The starting design was a nanobody set against the single-stranded DNA-binding protein of Nitrospira. All structures and effects described here came from a structural model and remain unverified predictions.

Target: MTYAHVELVGRVATTPVCAAVGARRVTNLRVAIDRPIQATRPGHTPPLFLSVCIWDHALDHQLPSLTKGQTVKVTGRLDTRTSAHTGLTYTHVVTDHIELMPPEVHRRAA

Starting nanobody: QVQLQESGGGLVQAGGSLRLSCAASGSIDSDDIVGWYRQAPGKQREFVAISYDGKTWYAGSVKGRFTISRDNAKNTVYLQMNSLEPEDTAVYYCNVLDAAPDYWGQGTQVTVSA

Modelled complex:
């Protein structure tokens, strides 16, 4: 058996968009994830911008509405999706669990 | 949903300059992810420049020669291309990444002759 599980912590980088798919709803957003410090320098390597989808069953109804700038932890699986609007195929994370995290502190190196 | 239209491409000799424009039909916020990408014949589309959250990034092959900028009042993104080389020949696409999959226009052709 093969699989791809993902755990990530990143910032909500786009306004989440909720859409109906049949009897269910899906929320789509992008998460910005900084690259490792040794691989990133200003102006060289941008953040990783991952597509994340959250089906209604993966949302805790007590979770506050997600907005740009919030830090989230997402666990789920990698999959591909073809956009109905563009016809392009892209990789995204299908969420199993999402939670708000305190903002990551980057003020000083240890 | 923002619609995007690229312009400003053309034929230019090596060492020349071009300024590409990308007009958006809707508002572009300062914290939106905006970028320029290019695709040469037979190659994969590659990142050229990205602007996000007050920061900019460039592909190594264009750093120091190309500059991304934006005029949010005009809902327009620009790519200033200086010191052009034949290897810069490609169709250039602008993009605003949102929650949904990327939107790509027809692009604008840039051809750099020796």
């Amino acid at each position: 058996m093969t699989y791809a599980h993902v755990e990530l912590v990143g910032r909500v980088a786009t306004t989440p968009v909720c859409a109906a798919v049949g009897a269910r709803r899906v929320t789509n957003l992008r998460v910005a994830i900084d690259r490792p410090i040794q691989a990133t320098r200003p102006g060289h390597t941008p953040p990783l911008f991952l597509s994340v989808c959250i089906w209604d069953h993966a949302l805790d109804h007590q979770l506050p509405s997600l907005t740009k700038g919030q830090t989230v932890k997402v666990t789920g699986r990698l999959d591909t999706r073809t956009s109905a609007h563009t016809g392009l195929t892209y990789t995204h994370v299908v969420t199993d669990h999402i939670e708000l995290m305190p903002p990551e502190v980057h003020r000083r190196a240890a | 949903q923002v619609q995007l239209q690229e312009s400003g491409g053309g034929l230019v000799q090596a060492g020349g300059s071009l300024r590409l424009s990308c007009a958006a039909s809707g508002s572009i916020d300062s914290d939106d992810i905006v970028g320029w990408y290019r695709q040469a014949p037979g190659k994969q589309r590659e990142f050229v420049a990205i602007s996000y959250d007050g920061k900019t990034w460039y592909a190594g092959s264009v750093k120091g020669r190309f500059t991304i900028s934006r005029d949010n009042a005009k809902n327009t993104v620009y790519l200033q291309m200086n010191s052009l080389e034949p290897e810069d020949t490609a169709v250039y696409y602008c993009n605003v990444l949102d929650a949904a999959p990327d939107y790509w226009g027809q692009g604008t052709q840039v051809t750099v002759s020796a």

Residues are numbered sequentially along each chain, not by an antibody scheme. In CDR1, D31 and D32 paired with target K68, and I33 lay against target F49. In CDR2, Y52 covered target A13, A32 and F49, D53 paired with target R11, and W57 rested on the target's H44–P47 loop, flanked by framework residues. CDR3 ran from target V17 to Y90, with L97, D98 and D102 gathered around target R30.

The first mutant, G54R/P101E, was predicted to recognize the target better. In CDR3, P101 had leaned on target S83 and Y90. The glutamate instead formed a salt bridge with target R81 and a backbone hydrogen bond to R30, while neighbouring A100 gained a backbone bond to R81. Since R54 in CDR2 found no lasting partner, the acid between two arginines was the likelier source of the gain. This mutant became the template, the design to which later changes were made and compared.

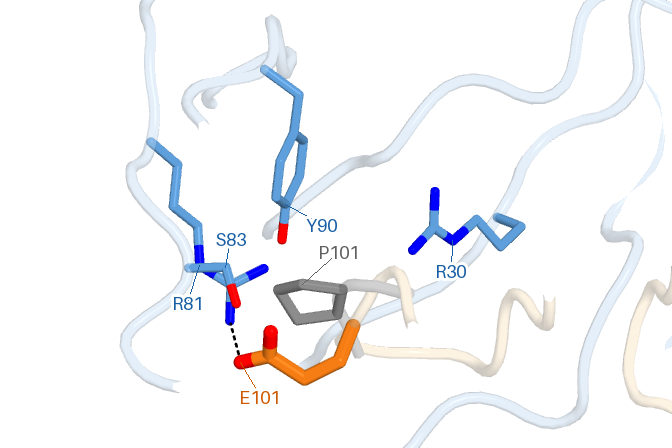
P101E near target R30, R81, S83 and Y90, with the old side chain gray, the new one orange and target residues blue. Only one of the repeated predictions is pictured each time, with dashes for its possible hydrogen bonds; some don't hold up in repeat predictions, and the text doesn't count them.

With D31Y/L97F/A100Y/E101D, computed affinity held steady. Binder position 31 gave up its salt bridge to target K68, but D32 took it over. The shorter D101 traded target R81 for a hydrogen bond to S83, while F97 reached target F49 and Y100 spread over R81 and S83. Added packing may have offset the lost charge pair. The template was kept.

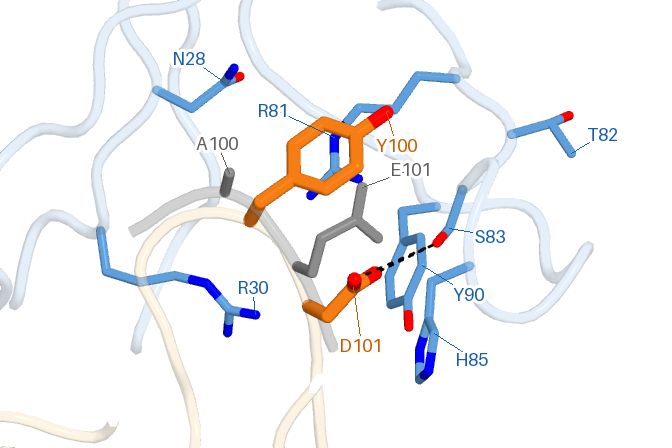
A100Y/E101D beside target N28, R30, R81, S83 and Y90.

Engineered into the template, W57M/Y58M/L97Q/D102N loosened predicted binding. M57 covered less of the target loop than tryptophan had, and M58 lost a marginal contact with target H44. Although Q97 hydrogen-bonded to target R30, the neutral N102 only grazed that arginine, forfeiting the salt bridge and the packing on Y90. The missing charge was a plausible cause, and the mutant was dropped.

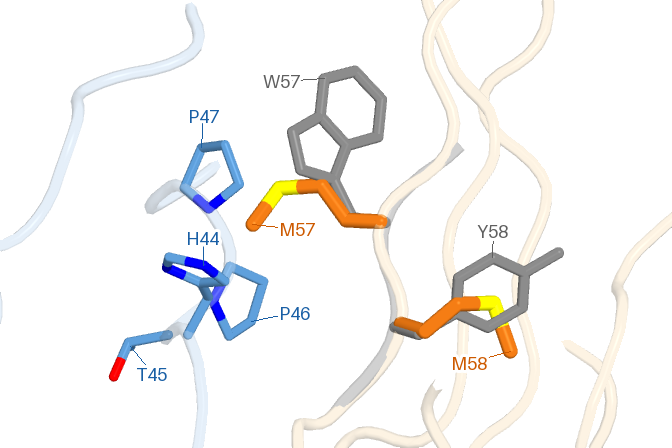
W57M/Y58M at target H44–P47, with the old binder laid onto the new pose.

The D31A/I33L/D53M/D102N mutant bound far worse in the model. It could not be placed reliably, so only its former contacts offered clues. In the template, D31 and D53 had paired with target K68 and D102 with R30, while I33 had touched R30 and F49. Stripping these acids from a binder facing basic residues probably contributed to the loss.

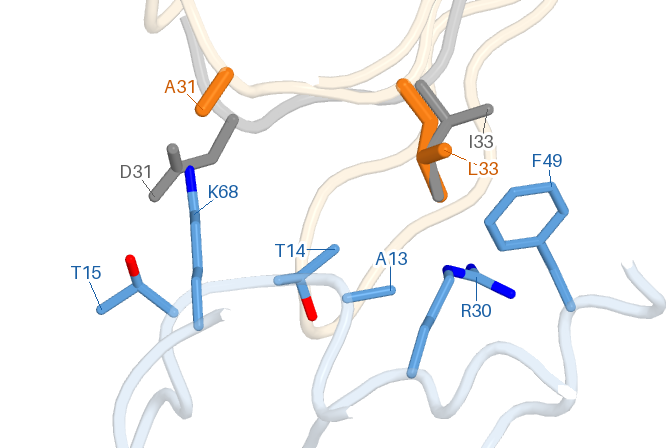
D31A/I33L with target A13, T14, T15, R30, F49 and K68.

When I33L/W57F was made, predicted recognition deteriorated. F57 touched the same target residues as tryptophan, T45 to P47, whereas L33 kept target F49 but lost R30. Leucine branches farther from the backbone than isoleucine and may have fitted this spot less well, though the smaller ring at 57 could have shared the cost.

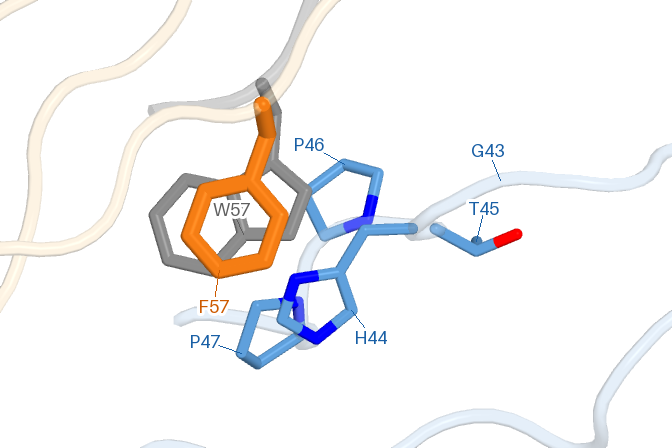
W57F against target G43–P47.

Through D31S/W57Y/L97M/E101P, modelled affinity fell. S31 still hydrogen-bonded to target K68, Y57 extended along the target loop to G43, and M97 moved from target R30 to F49. The returning proline, which has neither charge nor a backbone NH, lost the links to target R81 and R30. The backbone bond from A100 to R81 vanished too, suggesting that position 101 helped seat its neighbours.

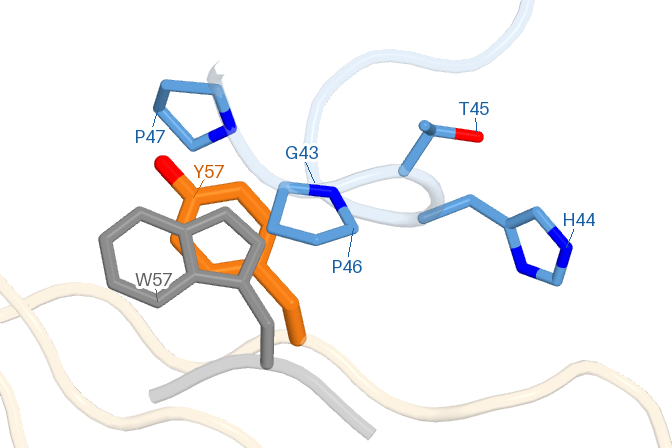
W57Y alongside target G43–P47.

Introducing D29S/R54G/L97M/E101P also weakened predicted binding. Binder positions 29 and 54 had little contact either way, and M97 again settled on target F49. With P101 merely resting on target S83, A100 lost its backbone bonds to R81 and Y90, and D102 slipped off Y90. The repeated disturbance of CDR3 pointed to the proline, and the template stayed as it was.

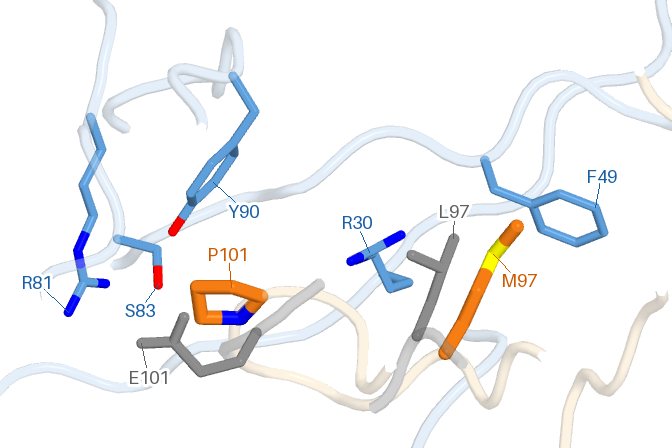
E101P/L97M among target R30, F49, R81, S83 and Y90.

The Y52S/A100L mutant was expected to bind about as well as the template. Serine gave up tyrosine's packing and hydrogen bond at target A13 but still touched F49. L100 added packing on target R81 while losing the backbone bond to Y90. Either both positions were tolerant or their effects cancelled, and neither change was retained.

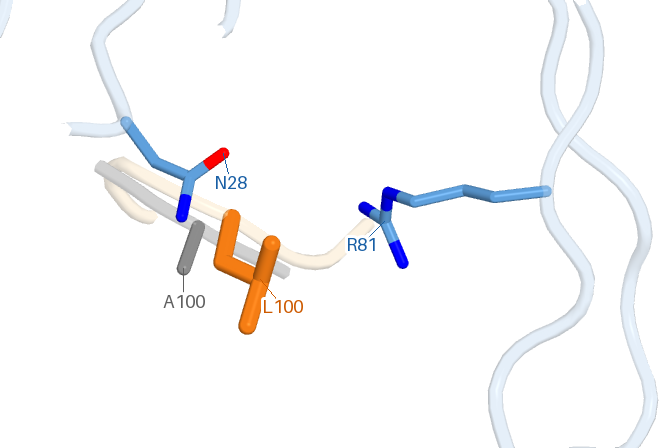
A100L next to target N28 and R81.

Once K55D/D98T was made, predicted recognition improved. The contacts explained little: position 55 in CDR2 had no persistent partner before or after, and T98 kept the backbone bond to target R30 that aspartate had made. The only addition was a hydrogen bond from binder Q1 to target H85. Replacing a lysine with an acid may have suited the nearby basic surface. This mutant became the template.

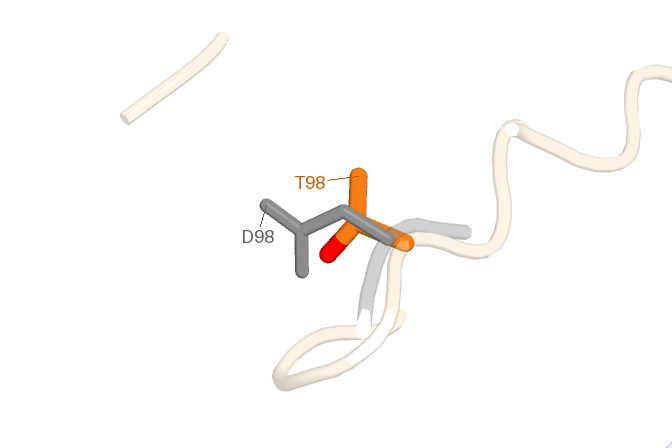
D98T, with no target residue close enough to be drawn.

With A99P/A100V, computed affinity declined. A99 had formed a backbone-to-backbone hydrogen bond with target L29, which disappeared with proline, a residue unable to donate one. New packing on target T14 evidently did not compensate. V100 kept its backbone bonds but shifted from target N28 to V17, and binder Y103 left target T86.

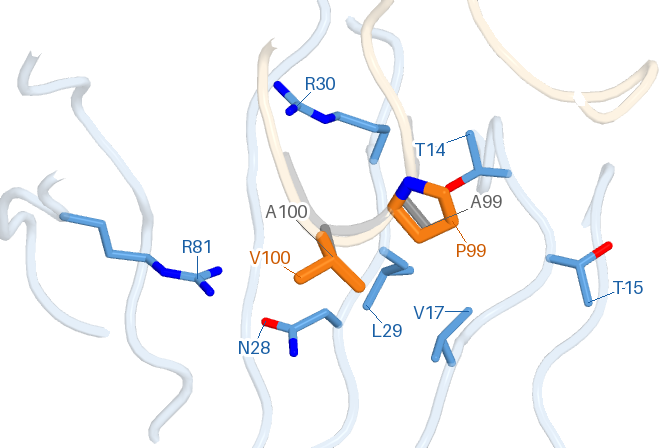
A99P/A100V near target T14, V17, N28, L29 and R81.

Built into the same template, A100L/E101L loosened modelled binding. L100 reproduced the contacts of alanine. L101 kept the backbone bond to target R30 and lay against S83 and Y90, but could not replace glutamate's hydrogen bonds to them or its salt bridge to R81. This was the clearest sign that the site favored a carboxylate over hydrophobic bulk.

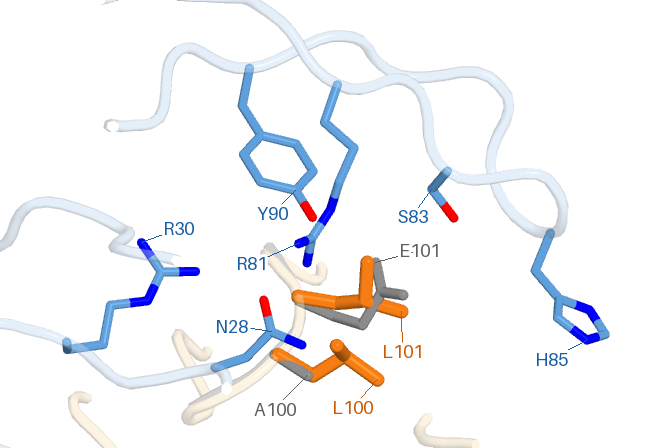
E101L/A100L facing target N28, R30, R81, S83 and Y90.

The S30V/W57L/L97M/A100L mutant was predicted to bind better. Binder position 30 remained out of contact, L57 held only H44 and P47 of the target loop, and L100 stayed on target N28. M97 moved from target R30 to F49, where a flexible sulfur-containing chain could suit the aromatic ring, and binder D32 gained contacts with target T14 and T15. Both L97M and A100L had appeared in weaker mutants, so no single change could be credited. All four entered the template.

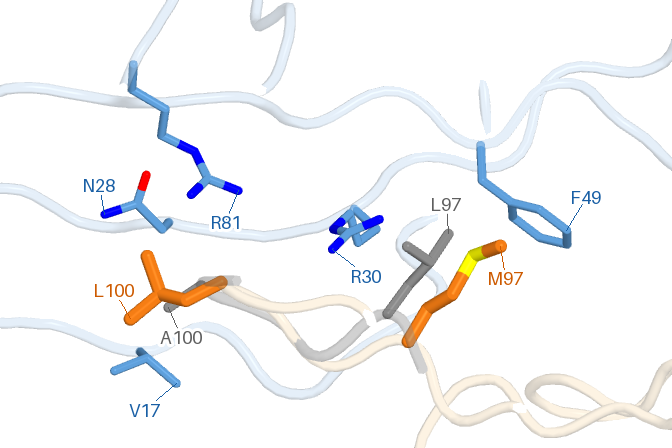
A100L/L97M with target V17, N28, R30, F49 and R81.

When I33Q/D102K was introduced, predicted recognition deteriorated sharply. I33 had nestled among target A13, T14, R30 and F49, but the polar glutamine retained only F49. K102 put a positive charge beside target R30 where a salt bridge had been, and lost its hold on Y90. Poorer packing and repulsion probably acted together.

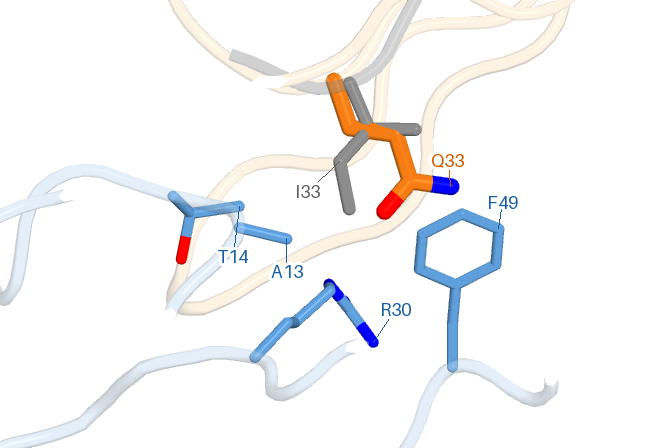
I33Q amid target A13, T14, R30 and F49.

Through I33Q/Y52F, computed affinity again fell steeply. F52 preserved tyrosine's packing on target A13, A32, P47 and F49 and added R11, whereas Q33 once more touched F49 alone. Because the ring's contacts survived, the loss of isoleucine seemed the main cost, even with D102 in place.

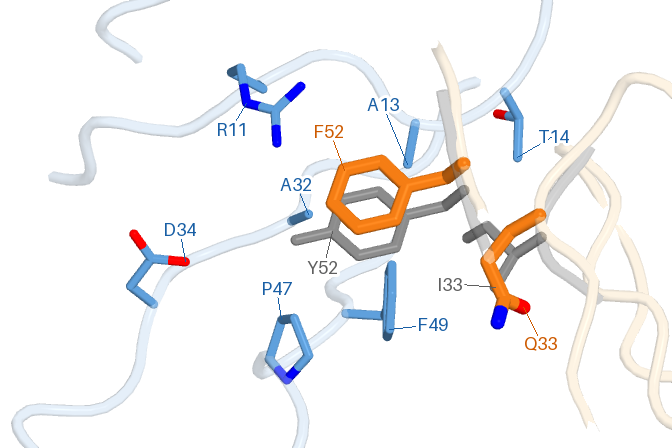
Y52F/I33Q near target R11, A13, T14, A32, P47 and F49.

Engineered into the template, Y52S/L57F/T98V/D102V weakened predicted binding. S52 kept only target F49, F57 exchanged target H44 for P46, and V98 preserved the backbone bond to R30. V102 hardly reached target R30 and lost Y90, while binder A99 and L100 lost backbone bonds as well. Since Y52S had been tolerated in an earlier combination, the missing acid at 102 was the stronger suspect.

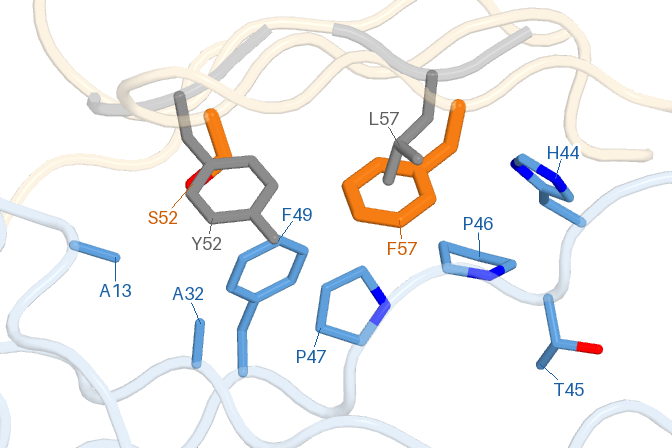
Y52S/L57F against target A13, A32, H44–P47 and F49.

The D32N/D53Y mutant bound about as well in the model. N32 stayed on target T14 but lost the hydrogen bond to the T15 backbone. Y53 abandoned the salt bridge with target R11 for packing on K68 and G69, and binder R54 no longer sat close to the like charge of R11. These exchanges may have balanced, and the template was left unchanged.

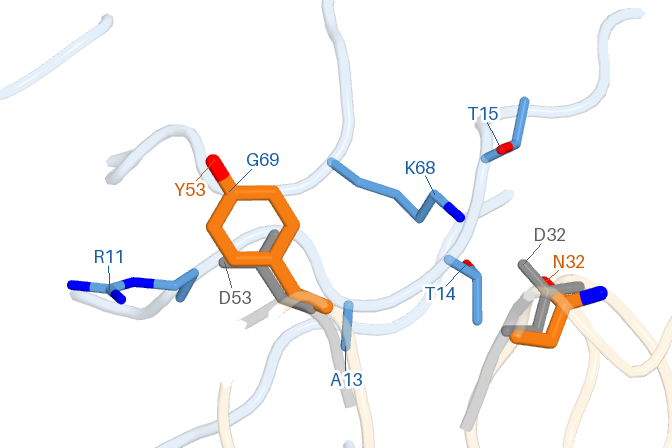
D32N/D53Y near target R11, T14, T15, K68 and G69.

The best design therefore carried S30V/G54R/K55D/W57L/L97M/D98T/A100L/P101E. It had a confidently modelled interface and was predicted to bind far better than the starting nanobody.

Final nanobody: QVQLQESGGGLVQAGGSLRLSCAASGSIDVDDIVGWYRQAPGKQREFVAISYDRDTLYAGSVKGRFTISRDNAKNTVYLQMNSLEPEDTAVYYCNVMTALEDYWGQGTQVTVSA

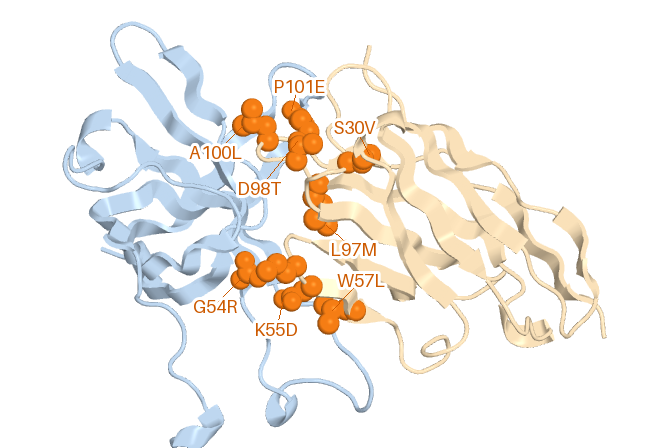
The final complex, with the target pale blue, the binder pale orange and side chains that differ from the start as orange spheres.

Taken together, the predictions favored an acidic CDR3 beside a hydrophobic patch. Binder position 102 was best as aspartate, paired with target R30. Position 101 favored a carboxylate among target R81, S83 and Y90, with glutamate retained and aspartate tolerated in one combination. Isoleucine at 33 suited the surface formed by target A13, T14, R30 and F49, with M97 and Y52 also covering F49. Every mutant that replaced I33 or D102 fared worse, although none changed either alone.

The backbone of binder positions 98 to 101 supplied hydrogen bonds to target R30 and R81, and side chains at 98 and 100 could vary. Position 57 needed no aromatic ring, since leucine served on the target's H44–P47 loop. The binder's acids at 31, 32 and 53 appeared more replaceable, though D31 ended up paired with target K68, and D53 and D55 with R11. The predictions argued against proline at 99 or 101, leucine at 101, glutamine or leucine at 33, and a neutral or positive side chain at 102.